Target, a PKD domain-containing protein from Microbacteriaceae: MVTLDDIARFRPAPGIQRMEPDGWVVVGLPANIYAIANAELVPGTLLELPAEVRFTPVGFRWDYGDGSTATLTTKGGTWRALGLSEFDPTPTSHIYRAPGSYTIRLSIVYRAEYRLEDGPFAPIAGTITLPANELHITAGGAKTVLVDRDCTVAPAGPGC

Starting minibinder: SLLDENLLIGNKHTLMFIMIDGDDVTLYEWSIDEQKTRIYTGRLREENDRSVVDFENIRLEAWYDGDRLRVKVYFDGELVIDAEQKNPI

All structures and outcomes here were computed, and none was confirmed by experiment.

## Variant 1

L3K+F17M ranked higher than the starting design and became the parent. Binder Phe17, in strand 2, had packed against target Trp24, Val26 and Gly140 to Ala142, whereas methionine kept only Trp24. Loop residue 3 lost its marginal contact, the pose shifted, and binder Ile89 reached target Lys143. These contacts did not clearly explain the gain.

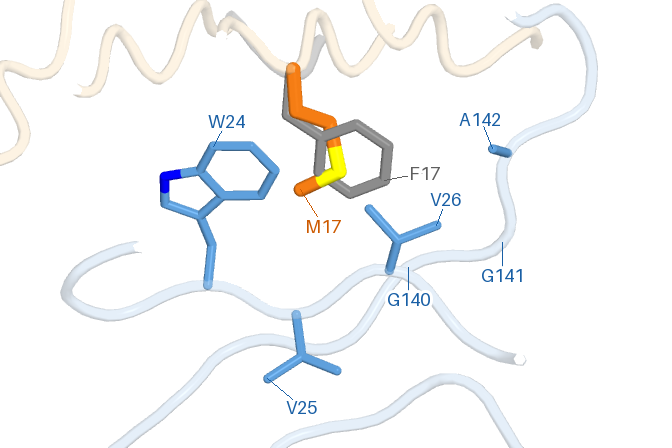
F17M near target Trp24, Val26 and Gly140 to Ala142, with the old side chain gray, the new one orange and target residues blue. These views use one predicted model apiece and draw its polar contacts as dashes; the text counts only contacts that most of the models share.

## Variant 2

G10S+M16F+I18V was predicted to be very harmful. The backbone of binder Gly10, in strand 1, had hydrogen-bonded to target Leu146 and Asp148, but in the shifted pose Ser10 only grazed the target. Positions 16 and 18 had little or no contact before or after, so any effect of theirs was probably indirect.

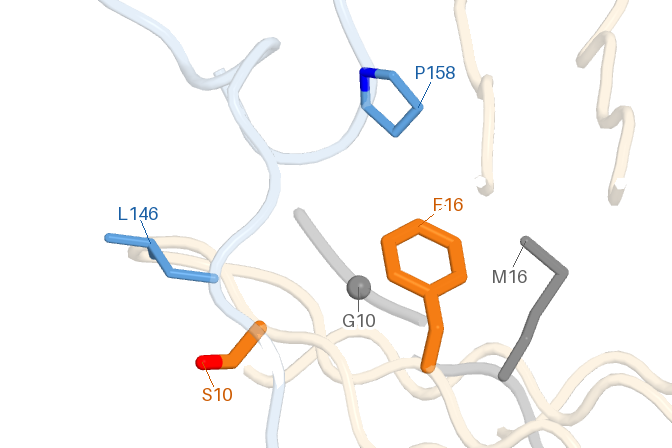
G10S and M16F with target Leu146 and Pro158.

## Variant 3

E5F+L15F+Q85E ranked far lower, and no reliable complex was predicted. In the parent, binder Leu15 lay against target Trp24, Glu86 and Phe87, binder Gln85 rested on target Leu146, and loop residue Glu5 was peripheral. Crowding at 15 or a charge beside the leucine might have been responsible.

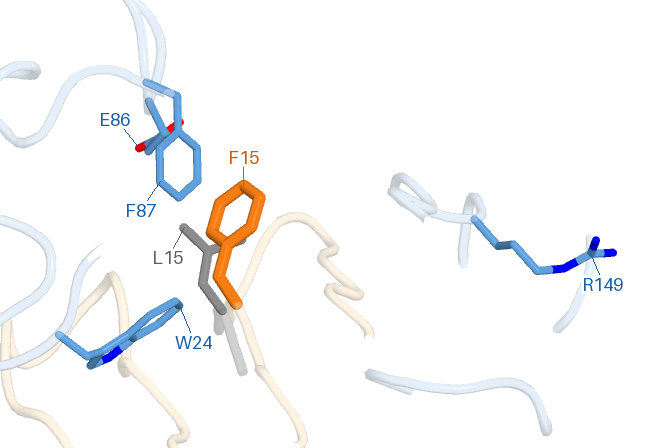
L15F among target Trp24, Glu86, Phe87 and Arg149.

## Variant 4

L15Y+W30H+I89Y also ranked far below the parent. Binder Trp30, in strand 3, had spanned target Glu20, Pro21, Asp22, Trp24, Trp79 and Glu86, while the smaller histidine merely brushed Trp24. Binder Tyr15 lost Trp24, and Tyr89 made no lasting contact. Hydrogen bonds from binder Gln35 and Thr37 to target Glu20 and Trp24 also disappeared, suggesting that the whole patch had loosened.

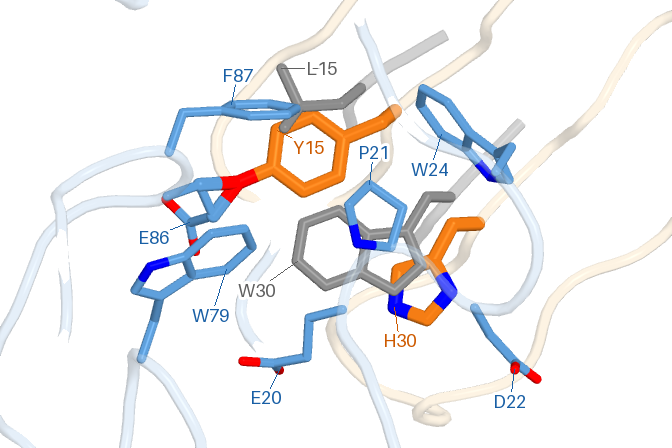
L15Y and W30H with target Glu20 to Asp22, Trp24, Trp79, Glu86 and Phe87.

## Variant 5

G10S alone was predicted to be helpful and was carried forward. Serine kept the backbone hydrogen bonds to target Leu146 and Asp148. Binder Leu7 gained packing on Leu146 and binder Glu84 paired with the backbone of target Val147, although binder Ile89 lost its contact and Arg70 approached the like-charged target Arg149. Serine, less flexible than glycine, may have steadied the strand pairing. The loss in variant 2 therefore probably involved M16F or I18V.

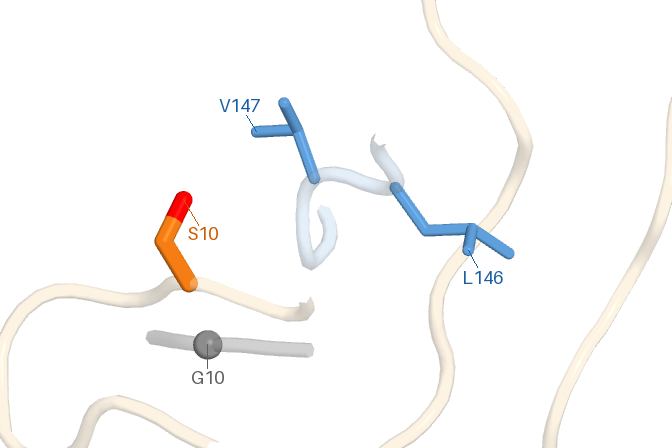
G10S beside target Leu146 and Val147.

## Variant 6

K36F proved very harmful in the prediction, leaving no dependable pose. Binder Lys36, in strand 4, had only skimmed target Asp22, so its contacts did not explain the loss. An aromatic ring may have disturbed this strand, where the flanking Gln35 and Thr37 hydrogen-bonded to the target.

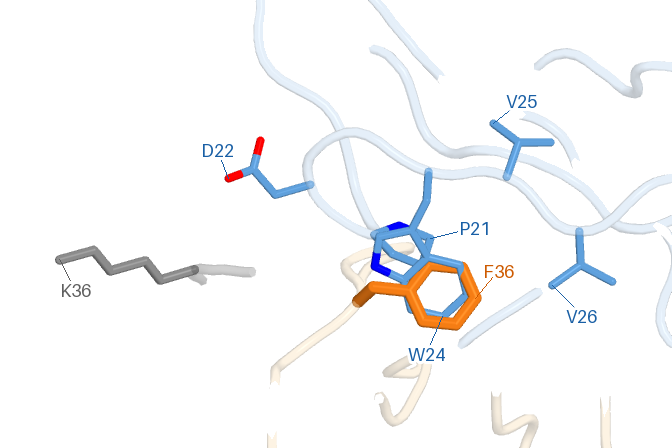
K36F laid onto the parent's pose, with target Pro21, Asp22 and Trp24 to Val26.

## Variant 7

K3L+Y28F+E29I ranked higher and became the new parent. In binder strand 3, Phe28 packed on target Trp24 and Thr138 as tyrosine had, so the hydroxyl appeared dispensable. Residues 3 and 29 had no persistent target contact in either form, while binder Thr37 gained a backbone hydrogen bond to target Asp22. Isoleucine favors strands and may have firmed the sheet, but no single mutation could be credited.

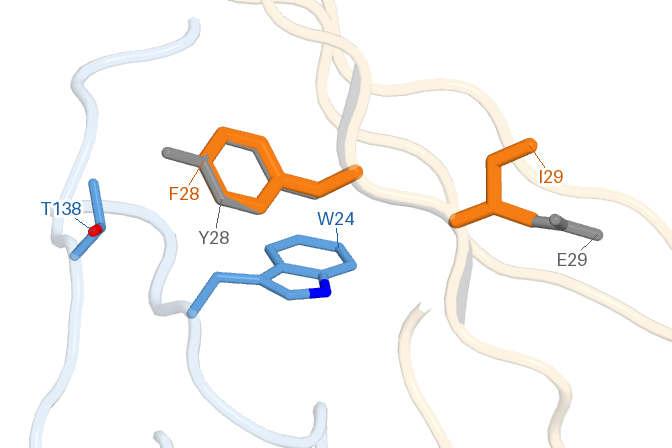
Y28F and E29I with target Trp24 and Thr138.

## Variant 8

M17I+D82S was predicted to be harmful. The branched binder Ile17 kept target Trp24, but both it and binder Met19 lost target Gly140. In strand 9, Ser82 still paired with target Arg149 and now packed against it, but lacked the hydrogen bond that the Asp82 backbone had made to target Asp148. Either loss could have mattered.

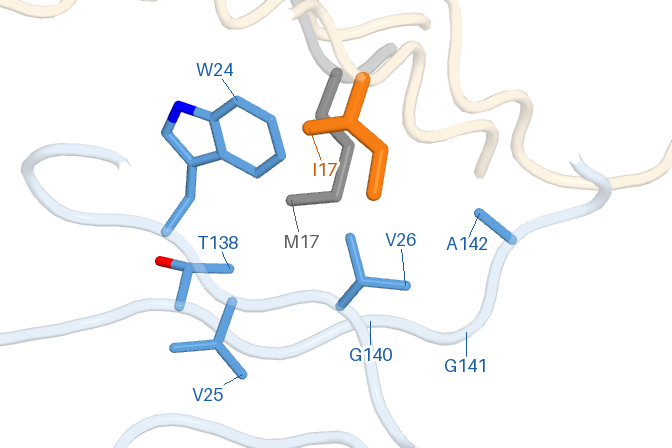
M17I near target Trp24, Val26, Thr138 and Gly140.

## Variant 9

L8Y+D33T+N87I fell far down the ranking. Binder Tyr8 still packed on target Trp24, Val26 and Phe87, but its backbone partners moved from target Thr144 and Leu146 to Lys143 and Val145. The bulkier ring may have pushed strand 1 out of register, and binder residues 7, 10 and 11 also lost contacts. D33T removed a salt bridge to target Arg80, while residue 87 had been marginal.

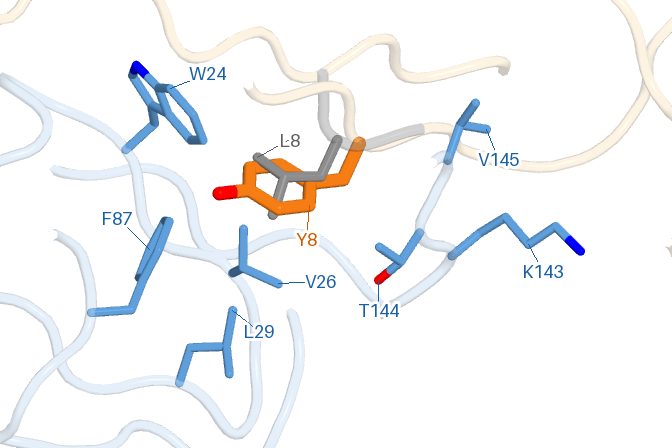
L8Y with target Trp24, Val26, Phe87 and Lys143 to Val145.

## Variant 10

N11V+I32R+K36R was predicted to be harmless but no better, so the parent stayed. In the binder loops, Val11 packed on target Asp148 as asparagine had, and Arg32 added a salt bridge to existing packing on target Glu86. Binder Arg36, however, lay near the like-charged target Arg18, and binder Ser10 lost hydrogen bonds to target Asp148 and Gly159. Gains and losses may have cancelled.

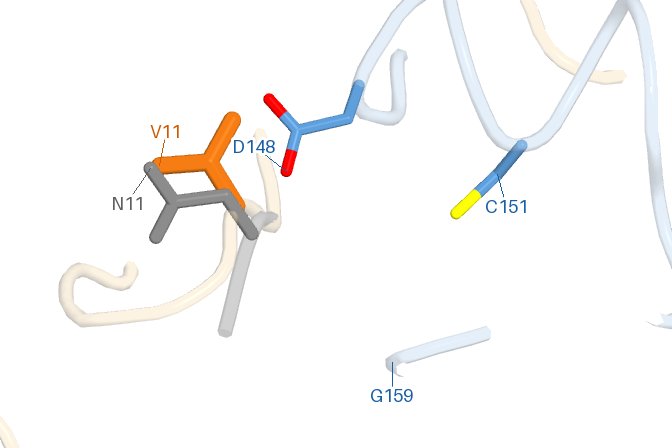
N11V near target Asp148, Cys151 and Gly159.

## Variant 11

K12M+K36V ranked about level with the parent and was not kept. Binder Met12 packed on target Asp150 and Ala154, where the loop's lysine had made only glancing contact, without evident benefit. Binder Val36 skimmed target Asp22 much as before, so this position did not seem to require a positive charge.

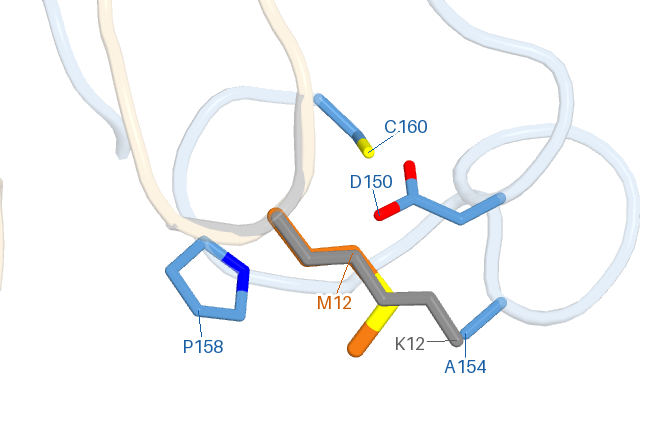
K12M with target Asp150, Ala154, Pro158 and Cys160.

## Variant 12

F28T was predicted to be highly harmful. Binder Thr28 still touched target Trp24 but no longer reached Thr138. Binder Met19 lost target Thr138 and Gly140, and Met17 moved from Gly140 toward target Val26 and Ala142. The ring at 28, whether tyrosine or phenylalanine, probably filled space that held this hydrophobic cluster in place.

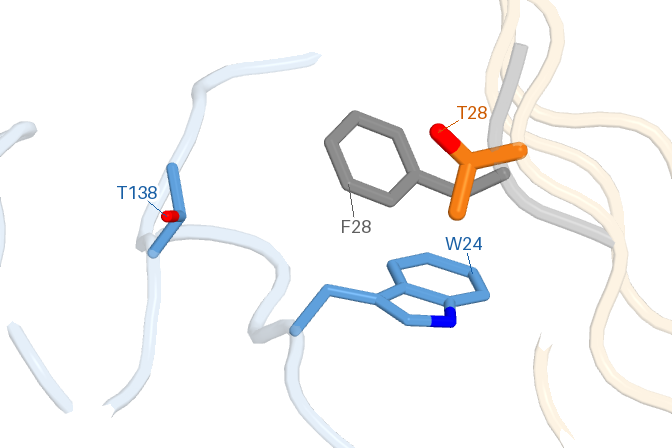
F28T beside target Trp24 and Thr138.

## Variant 13

M17F left the ranking essentially unchanged, and methionine was retained. The restored binder phenylalanine added target Val26 and Gly141 to Trp24 and Gly140, while binder Met19 lost Gly140. Both side chains thus suited this parent, cautioning against crediting F17M alone for variant 1.

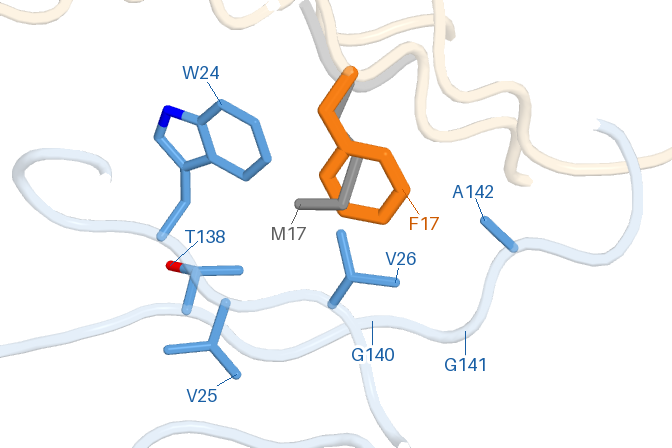
M17F with target Trp24, Val26, Gly140 and Gly141.

## Variant 14

W30G ranked far lower and yielded no credible pose. It removed the binder indole that had covered target Glu20, Pro21, Asp22, Trp24 and Trp79, and glycine may also have weakened the strand. Consistent with the histidine in variant 4, the site appeared to need a large aromatic surface.

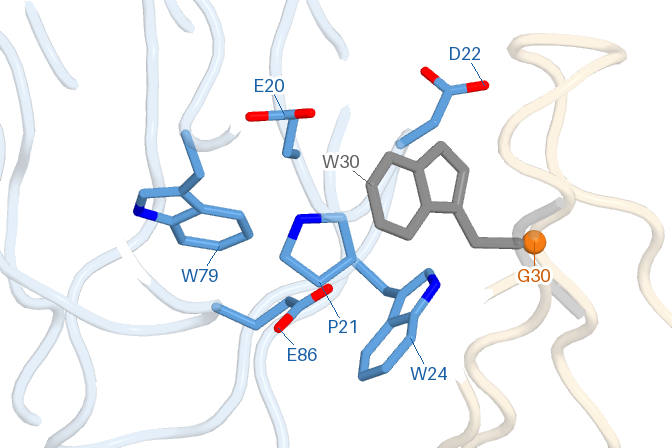
W30G with target Glu20 to Asp22, Trp24, Trp79 and Glu86.

## Variant 15

M19T+R70W was predicted to be neutral and was not adopted. In binder strand 8, Trp70 replaced a like-charge encounter with packing on target Arg149, but the short binder Thr19 gave up target Thr138 and Gly140. One change may have offset the other, or neither mattered much.

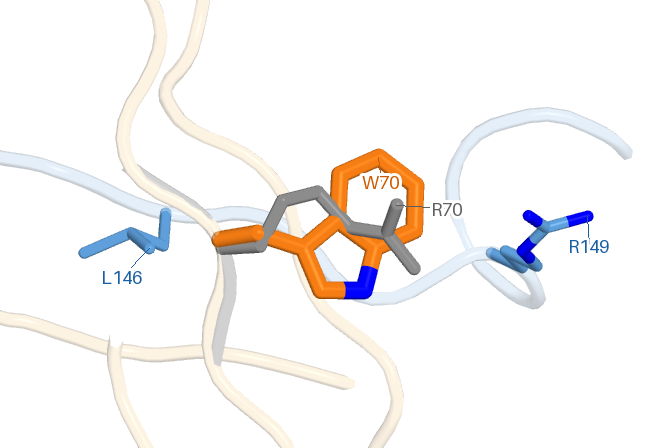
R70W near target Leu146 and Arg149.

## Overall design

Variant 7 was the best design and ranked far above the start, with a confidently predicted interface. It carried G10S+F17M+Y28F+E29I, residue 3 having returned to leucine.

Final sequence: SLLDENLLISNKHTLMMIMIDGDDVTLFIWSIDEQKTRIYTGRLREENDRSVVDFENIRLEAWYDGDRLRVKVYFDGELVIDAEQKNPI

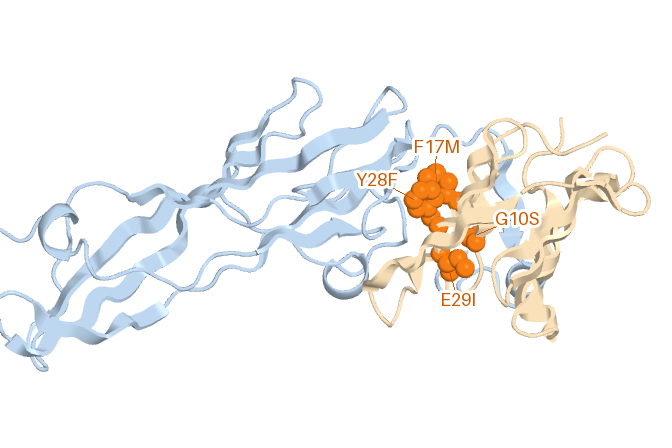
The final complex, with the target pale blue, the binder pale orange and side chains differing from the start as orange spheres.

The predictions favored a hydrophobic face around target Trp24, built from binder Leu8 and Leu15, methionine or phenylalanine at 17, an aromatic ring at 28 and tryptophan at 30. They also favored backbone pairing of binder residues 8, 10, 82, 84 and 86 with target Thr144 to Arg149, with serine preferred to glycine at 10. The best design kept polar contacts from binder Gln35 and Thr37 to target Glu20, Asp22 and Trp24, and from binder Asp33 to target Arg80, though none was tested alone.

The clearest changes to avoid were shrinking binder residue 28 or 30 and placing phenylalanine at 36. Aromatic residues at 8 or 15 and isoleucine at 17 were also suspect, but appeared only alongside other mutations. Variants adding peripheral contacts at binder positions 12, 32 or 70 brought no net predicted gain.